# Tuning a nanobody against a Ycf48/Hcf136-like protein

The target was a Bacteroidota protein containing a photosynthesis system II assembly factor Ycf48/Hcf136-like domain.

Target sequence, possibly a single domain: MPPLIRRPKELLRISPKDATLIEYSLNDGRTWNRRYKSNNTVGQFMDLMDNGEIILATASKGMFISRNEGRTWNRR

Starting nanobody, numbered sequentially along the chain: QVQLVESGGGLVQAGGSLRLSCTASGRTSSDFIMAWFRQAPGKERDRVSAIITELGFTWYHDSVKGRFTISRDNAKNTVYLQMNSLKPEDTAVYYCAAIDVSKSKGPRYEYYWGQGTQVTVSS

All structures and effects described here were computed rather than measured, with each outcome drawn from a comparison of predicted interfaces.

## CDR3 and the CDR2 phenylalanine

Swapping in L55Q/S104W/R108G/Y109I gave a weaker predicted binder than the starting nanobody, which remained the template. In CDR3, Tyr109 had rested against target Met46 and Thr58 and hydrogen-bonded to the backbone of target Ala59 and Gly62. Ile109 kept only Met46, while Trp104 took over much of the tyrosine's site. Gly108 gave up a marginal contact, and Gln55 in CDR2 still met target Arg76. The tryptophan's added surface apparently did not offset the other changes.

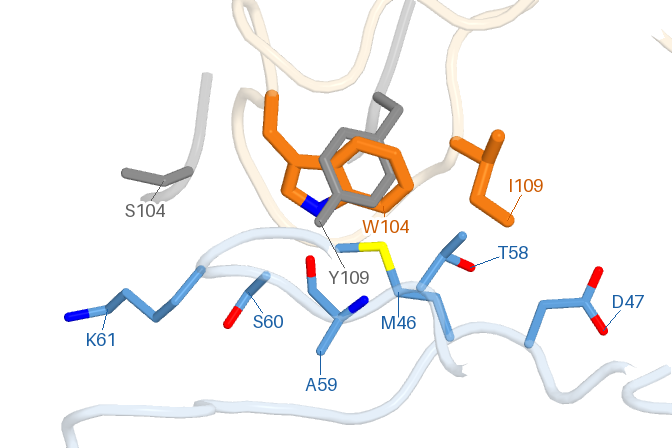
S104W/Y109I near target Met46, Thr58 and Ala59, with the old binder laid onto the new pose (old side chains gray, new ones orange, target residues blue). In every panel, a dashed line is a polar contact in that particular model; the text counts only contacts that most of the models share.

Following F57N/Y109R, the modelled complex was far less stable. Phe57 in CDR2 had lain across target Met49, Asn51, Ile54 and Leu56, a largely hydrophobic patch that a small amide would cover poorly. The variant could not be placed reliably, so the loss could not be traced to either mutation.

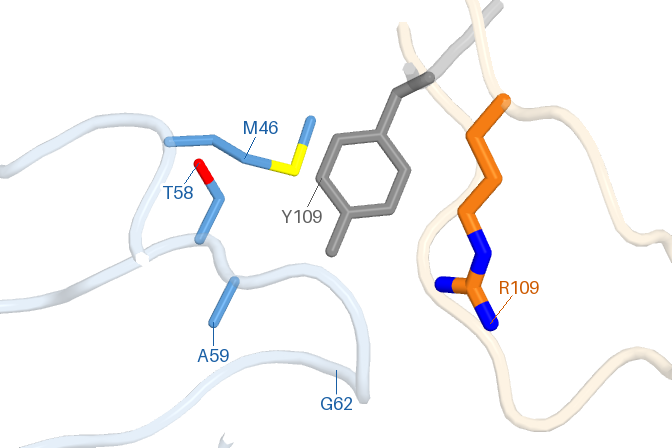
Y109R near target Met46, Thr58, Ala59 and Gly62, laid onto the template's pose.

The model indicated that F57L/Y109F greatly weakened the interface. Both mutations were conservative: leucine kept the hydrophobicity without the ring, and phenylalanine kept the ring without the hydroxyl. Even so, no dependable binding mode emerged, suggesting that hydrophobicity alone was insufficient at one or both sites.

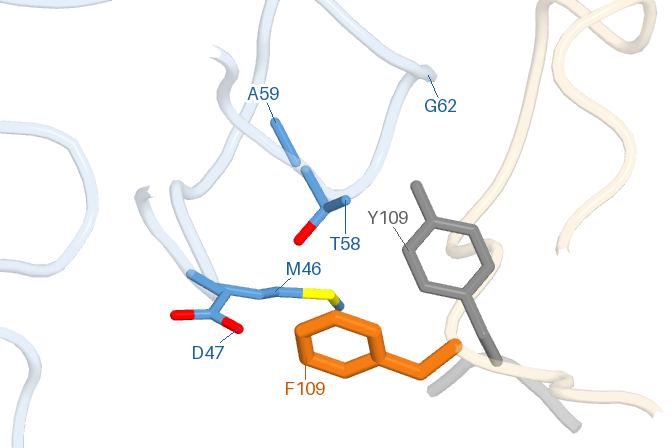
Y109F beside target Met46, Thr58, Ala59 and Gly62.

Had S104E/Y109N been made, binding would probably have been about the same. Asn109 traded the tyrosine's contacts for a hydrogen bond to target Thr58, which binder Val101 now also reached. Glu104 only brushed target Ser60 and Lys61. The template was retained, but Tyr109 looked replaceable, shifting suspicion for the two large losses toward position 57.

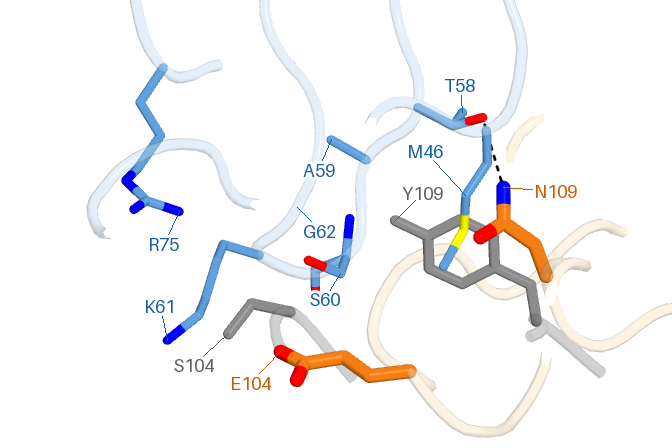
S104E/Y109N near target Thr58, Ser60 and Lys61.

With F57R/Y109L swapped in, the nanobody ended up a far weaker binder in the prediction. Its placement was too uncertain to read contacts from. Arginine at 57 would bring a charge onto target Met49, Ile54 and Leu56, and burying a charge among nonpolar groups is generally costly.

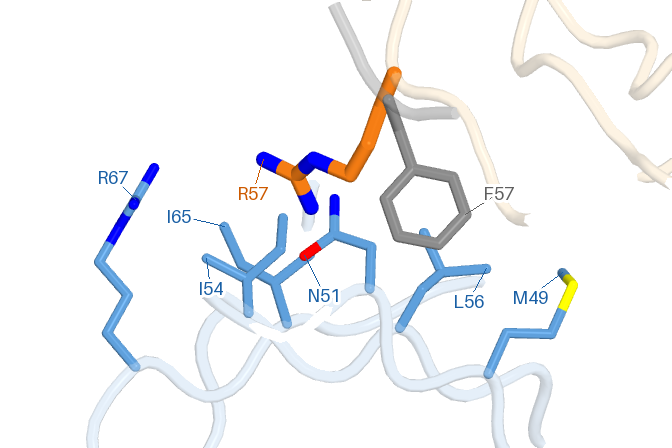
F57R near target Met49, Asn51, Ile54 and Leu56, laid onto the template's pose.

## Around target Arg76 and along CDR3

After E54K/F57H/T58V/G106D, the complex was predicted to be much less stable, and its geometry was unresolved. In CDR2, Glu54 had formed a salt bridge with target Arg76, which lysine would be expected to repel, and histidine offered a smaller, more polar ring at 57. Binder Thr58 had bonded to target Asn51 through its backbone, while Gly106 in CDR3 had only skimmed the surface. Any of the four could have contributed.

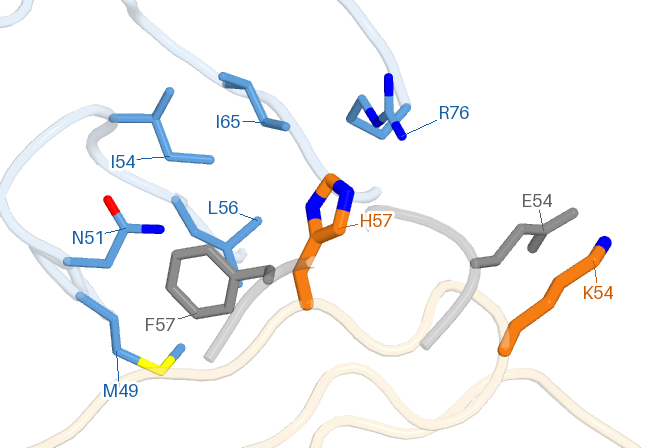
F57H/E54K with target Met49, Ile54, Leu56 and Arg76.

According to the model, S30D/F32D/L55I/K105R left the interface about as strong, and the template stayed. Neither new CDR1 aspartate held a lasting contact. Ile55 eased away from target Arg76 as binder Asp31 and Ile52 gained contacts with it, and binder Ile99 replaced Val101 against target Met63. Arg105 in CDR3 sat near the like charge of target Arg75. Gains and losses may have cancelled.

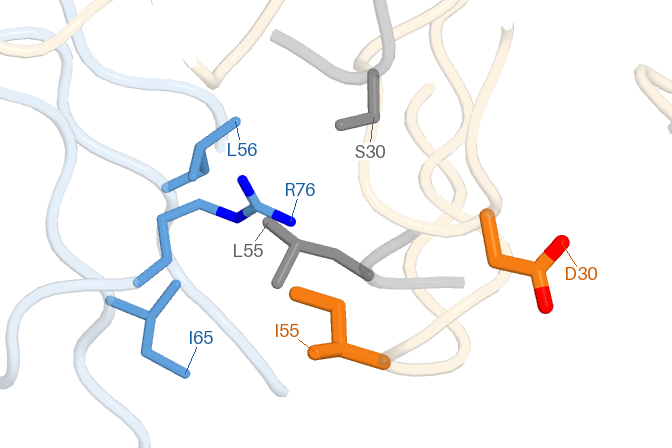
L55I/S30D with target Leu56, Ile65 and Arg76.

If T53S/L55I/S104I/Y109L had been made, binding would be expected to improve, and this variant became the template. Where Ser104 had hardly reached the target, Ile104 settled against its Thr58 and Gly62. Leu109 lost the tyrosine's hydrogen bonds but still covered target Met46 and Thr58. In CDR2, Ser53 made no lasting contact, Ile55 lay against target Arg76, and Ala50 gained target Met49.

Broader nonpolar coverage by CDR3 was a plausible cause, though no mutation was isolated. Leucine's acceptance at 109 also pointed to Arg57 as the problem in F57R/Y109L.

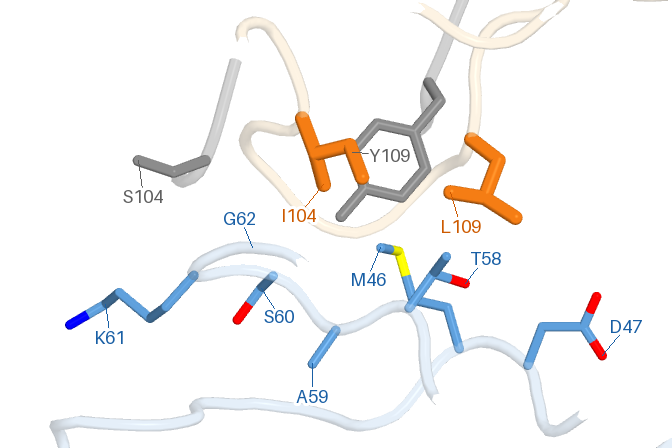
Y109L/S104I beside target Met46, Thr58 and Gly62.

## The surface around target Met49

Introducing A50F/P107T produced a far weaker predicted binder. Phe50 in CDR2 met target Met49 as alanine had, and Thr107 in CDR3 made firmer contact with target Met46. However, binder Leu109 lost target Met46 and Thr58, and binder Ile52 lost target Met63. The bulky ring may have displaced the nanobody, or removing the proline may have reshaped CDR3.

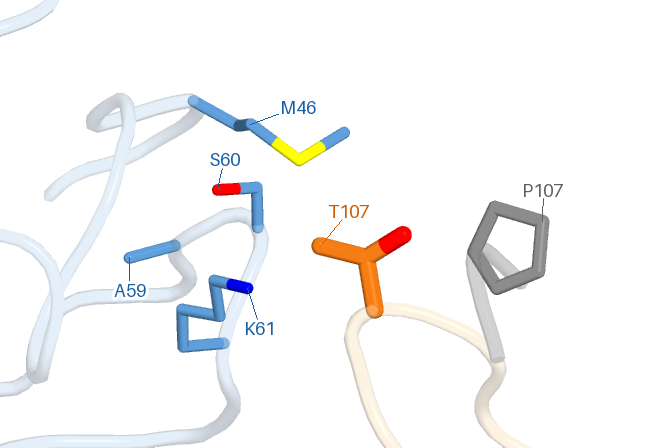
P107T near target Met46 and Ser60, with the old binder laid onto the new pose.

Following I33V/I52L/F57L/L109V, the computed complex was far less stable. Leu57 retained target Asn51 and Leu56 but no longer reached Met49 or Ile54. Leu52 moved from target Leu56 and Met63 to Arg76, the shorter Val109 lost target Thr58, and Val33 in CDR1 kept target Met63. Gains elsewhere, including a salt bridge from binder Asp31 to target Arg76, seemingly could not make up for thinner coverage of the target's strands.

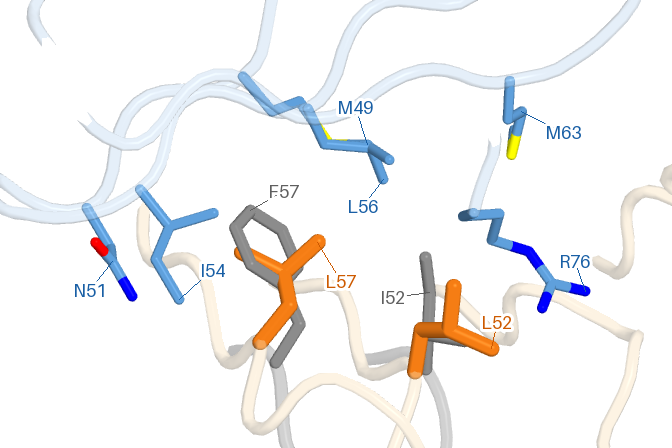
F57L/I52L with target Met49, Leu56, Met63 and Arg76.

The model reported that W59Q/K105V sharply weakened the interface. Gln59 in CDR2 still touched target Met49 and Asp50, but lacked the tryptophan's hydrogen bond to the Asp50 backbone. Despite some new contacts elsewhere, binder Thr58 lost its bond to target Asn51, and binder Ala50 left target Met49. Since Lys105 had been peripheral, losing the rigid indole was the likelier cause.

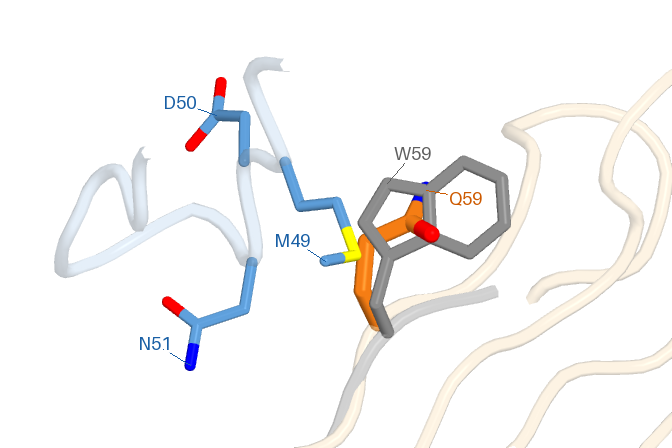
W59Q beside target Met49, Asp50 and Asn51.

Had S53E/I104A/K105P/P107G been made, predicted binding would have been essentially untouched, so the template was kept. Glu53 stayed clear of the target, and the three CDR3 replacements only grazed it. Ala104 gave up isoleucine's contacts with target Thr58 and Gly62, suggesting they were dispensable here. Elsewhere, binder Ile33 gained target Met49 while binder Ile52 lost target Met63.

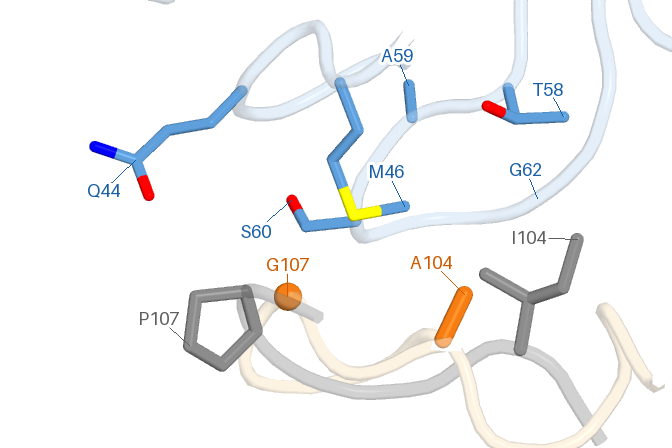
I104A/P107G near target Met46, Thr58, Ser60 and Gly62.

Swapping in F57S/P107L left a much weaker predicted binder, with no trustworthy placement. Pro107 had made only glancing contacts and had just been replaced without net harm. The simpler explanation was that serine could not cover the hydrophobic patch beneath binder Phe57.

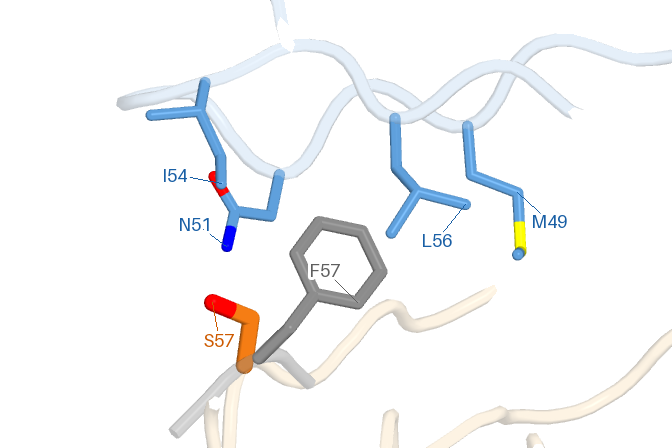
F57S near target Met49, Asn51, Ile54 and Leu56, laid onto the template's pose.

## Target Met63 and the neighboring strands

Following I33L/V101P, the modelled complex was more stable, and the variant became the template. In CDR1, Ile33 had touched target Met63, whereas Leu33 spanned both Met49 and Met63. In CDR3, Pro101 kept valine's contact with target Met63, and binder Ile99 and Ile104 joined it as Ile52 withdrew. Leucine's branching may have fitted the two methionines better, and proline may have steadied the loop, but their contributions could not be separated.

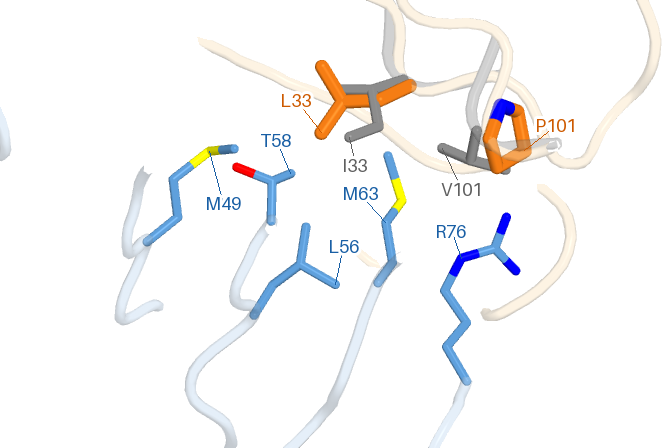
I33L/V101P with target Met49, Leu56 and Met63.

In the model, F57E/T58L severely weakened the interface. Glu57 abandoned target Met49, Asn51 and Leu56, lying instead against Ile54 and Ile65 and forming a salt bridge with Arg76. Binder Leu58 preserved the backbone hydrogen bond to target Asn51. The new ion pair appeared to be poor compensation for uncovering the hydrophobic patch.

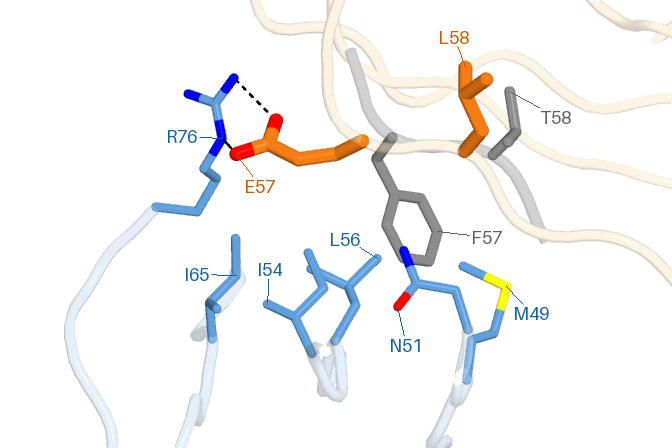
F57E/T58L with target Asn51, Ile54, Ile65 and Arg76.

If L33M/I55L/I104A/P107G had been made, binding would be expected to suffer. Met33 kept both target methionines, Leu55 added target Ile65, and Gly107 remained peripheral. Ala104, however, lost isoleucine's close fit against target Ser60, Gly62 and Met63, and binder Ile99 also left Met63. I104A/P107G had been tolerated earlier, so either Ile104 mattered more in this template or the accompanying mutations made the difference.

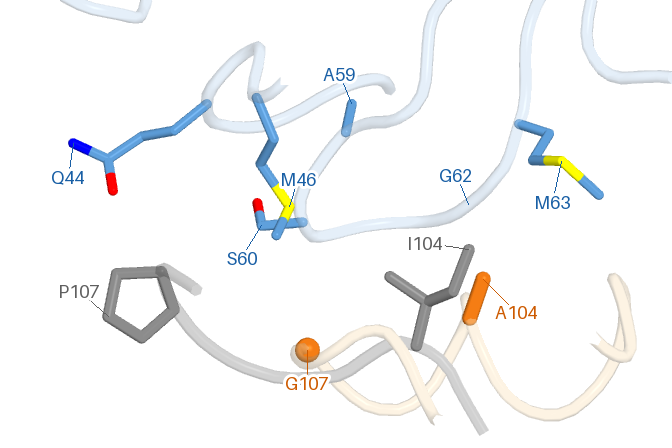
I104A/P107G near target Ser60, Gly62 and Met63.

With I52V/P101L/K105S/P107G swapped in, the nanobody was predicted to bind more weakly. Val52 exchanged target Leu56 and Arg76 for Met63, and Leu101 kept Met63, but binder Leu33, Ile99 and Ile104 all lost it. Positions 105 and 107 had little contact to lose, so disruption of the cluster around that methionine was the likelier explanation.

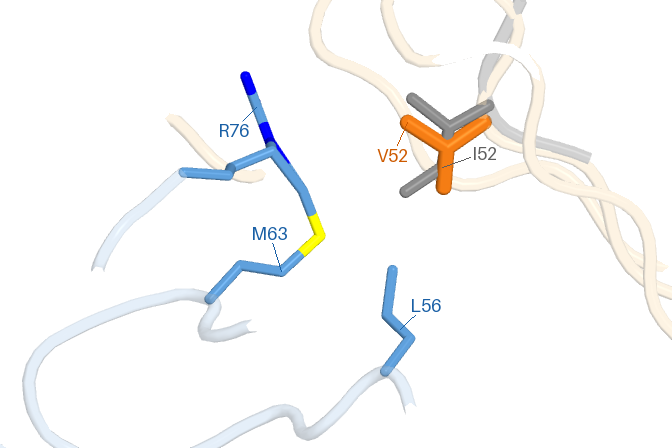
I52V with target Leu56, Met63 and Arg76.

## The whole interface

The best design carried I33L/T53S/L55I/V101P/S104I/Y109L. Its interface was modelled with confidence, and it was predicted to bind far better than the starting nanobody.

Final sequence: QVQLVESGGGLVQAGGSLRLSCTASGRTSSDFLMAWFRQAPGKERDRVSAIISEIGFTWYHDSVKGRFTISRDNAKNTVYLQMNSLKPEDTAVYYCAAIDPSKIKGPRLEYYWGQGTQVTVSS

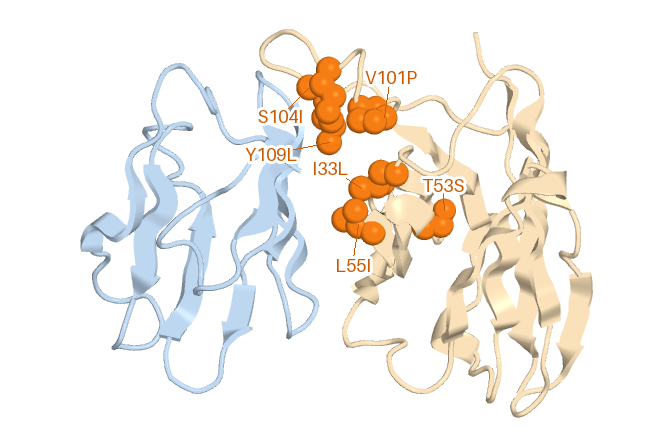
The final complex, with the target pale blue, the binder pale orange and side chains that differ from the start as orange spheres.

The predictions favored well-fitted hydrophobic coverage of the target's strands, anchored by CDR2. Binder Phe57 covered target Met49, Ile54 and Leu56, and every variant that replaced it fared far worse, although always alongside other mutations. Binder Trp59 appeared to supply both a broad ring and a hydrogen bond to the target backbone. Salt bridges from framework Arg47 to target Asp47 and from binder Glu54 to target Arg76 persisted, but neither was tested alone.

Around target Met63, the favored arrangement was a nonpolar cluster of binder Leu33, Ile99, Pro101 and Ile104. Binder Ile52 covered target Leu56, and binder Leu109 served target Met46 and Thr58 without needing a ring. Binder positions 30, 32, 53, 105 and 107 accepted some changes.

The predictions argued against smaller or charged replacements for the CDR2 aromatics, against loosening the cluster around target Met63 and, more tentatively, against bulk at binder position 50.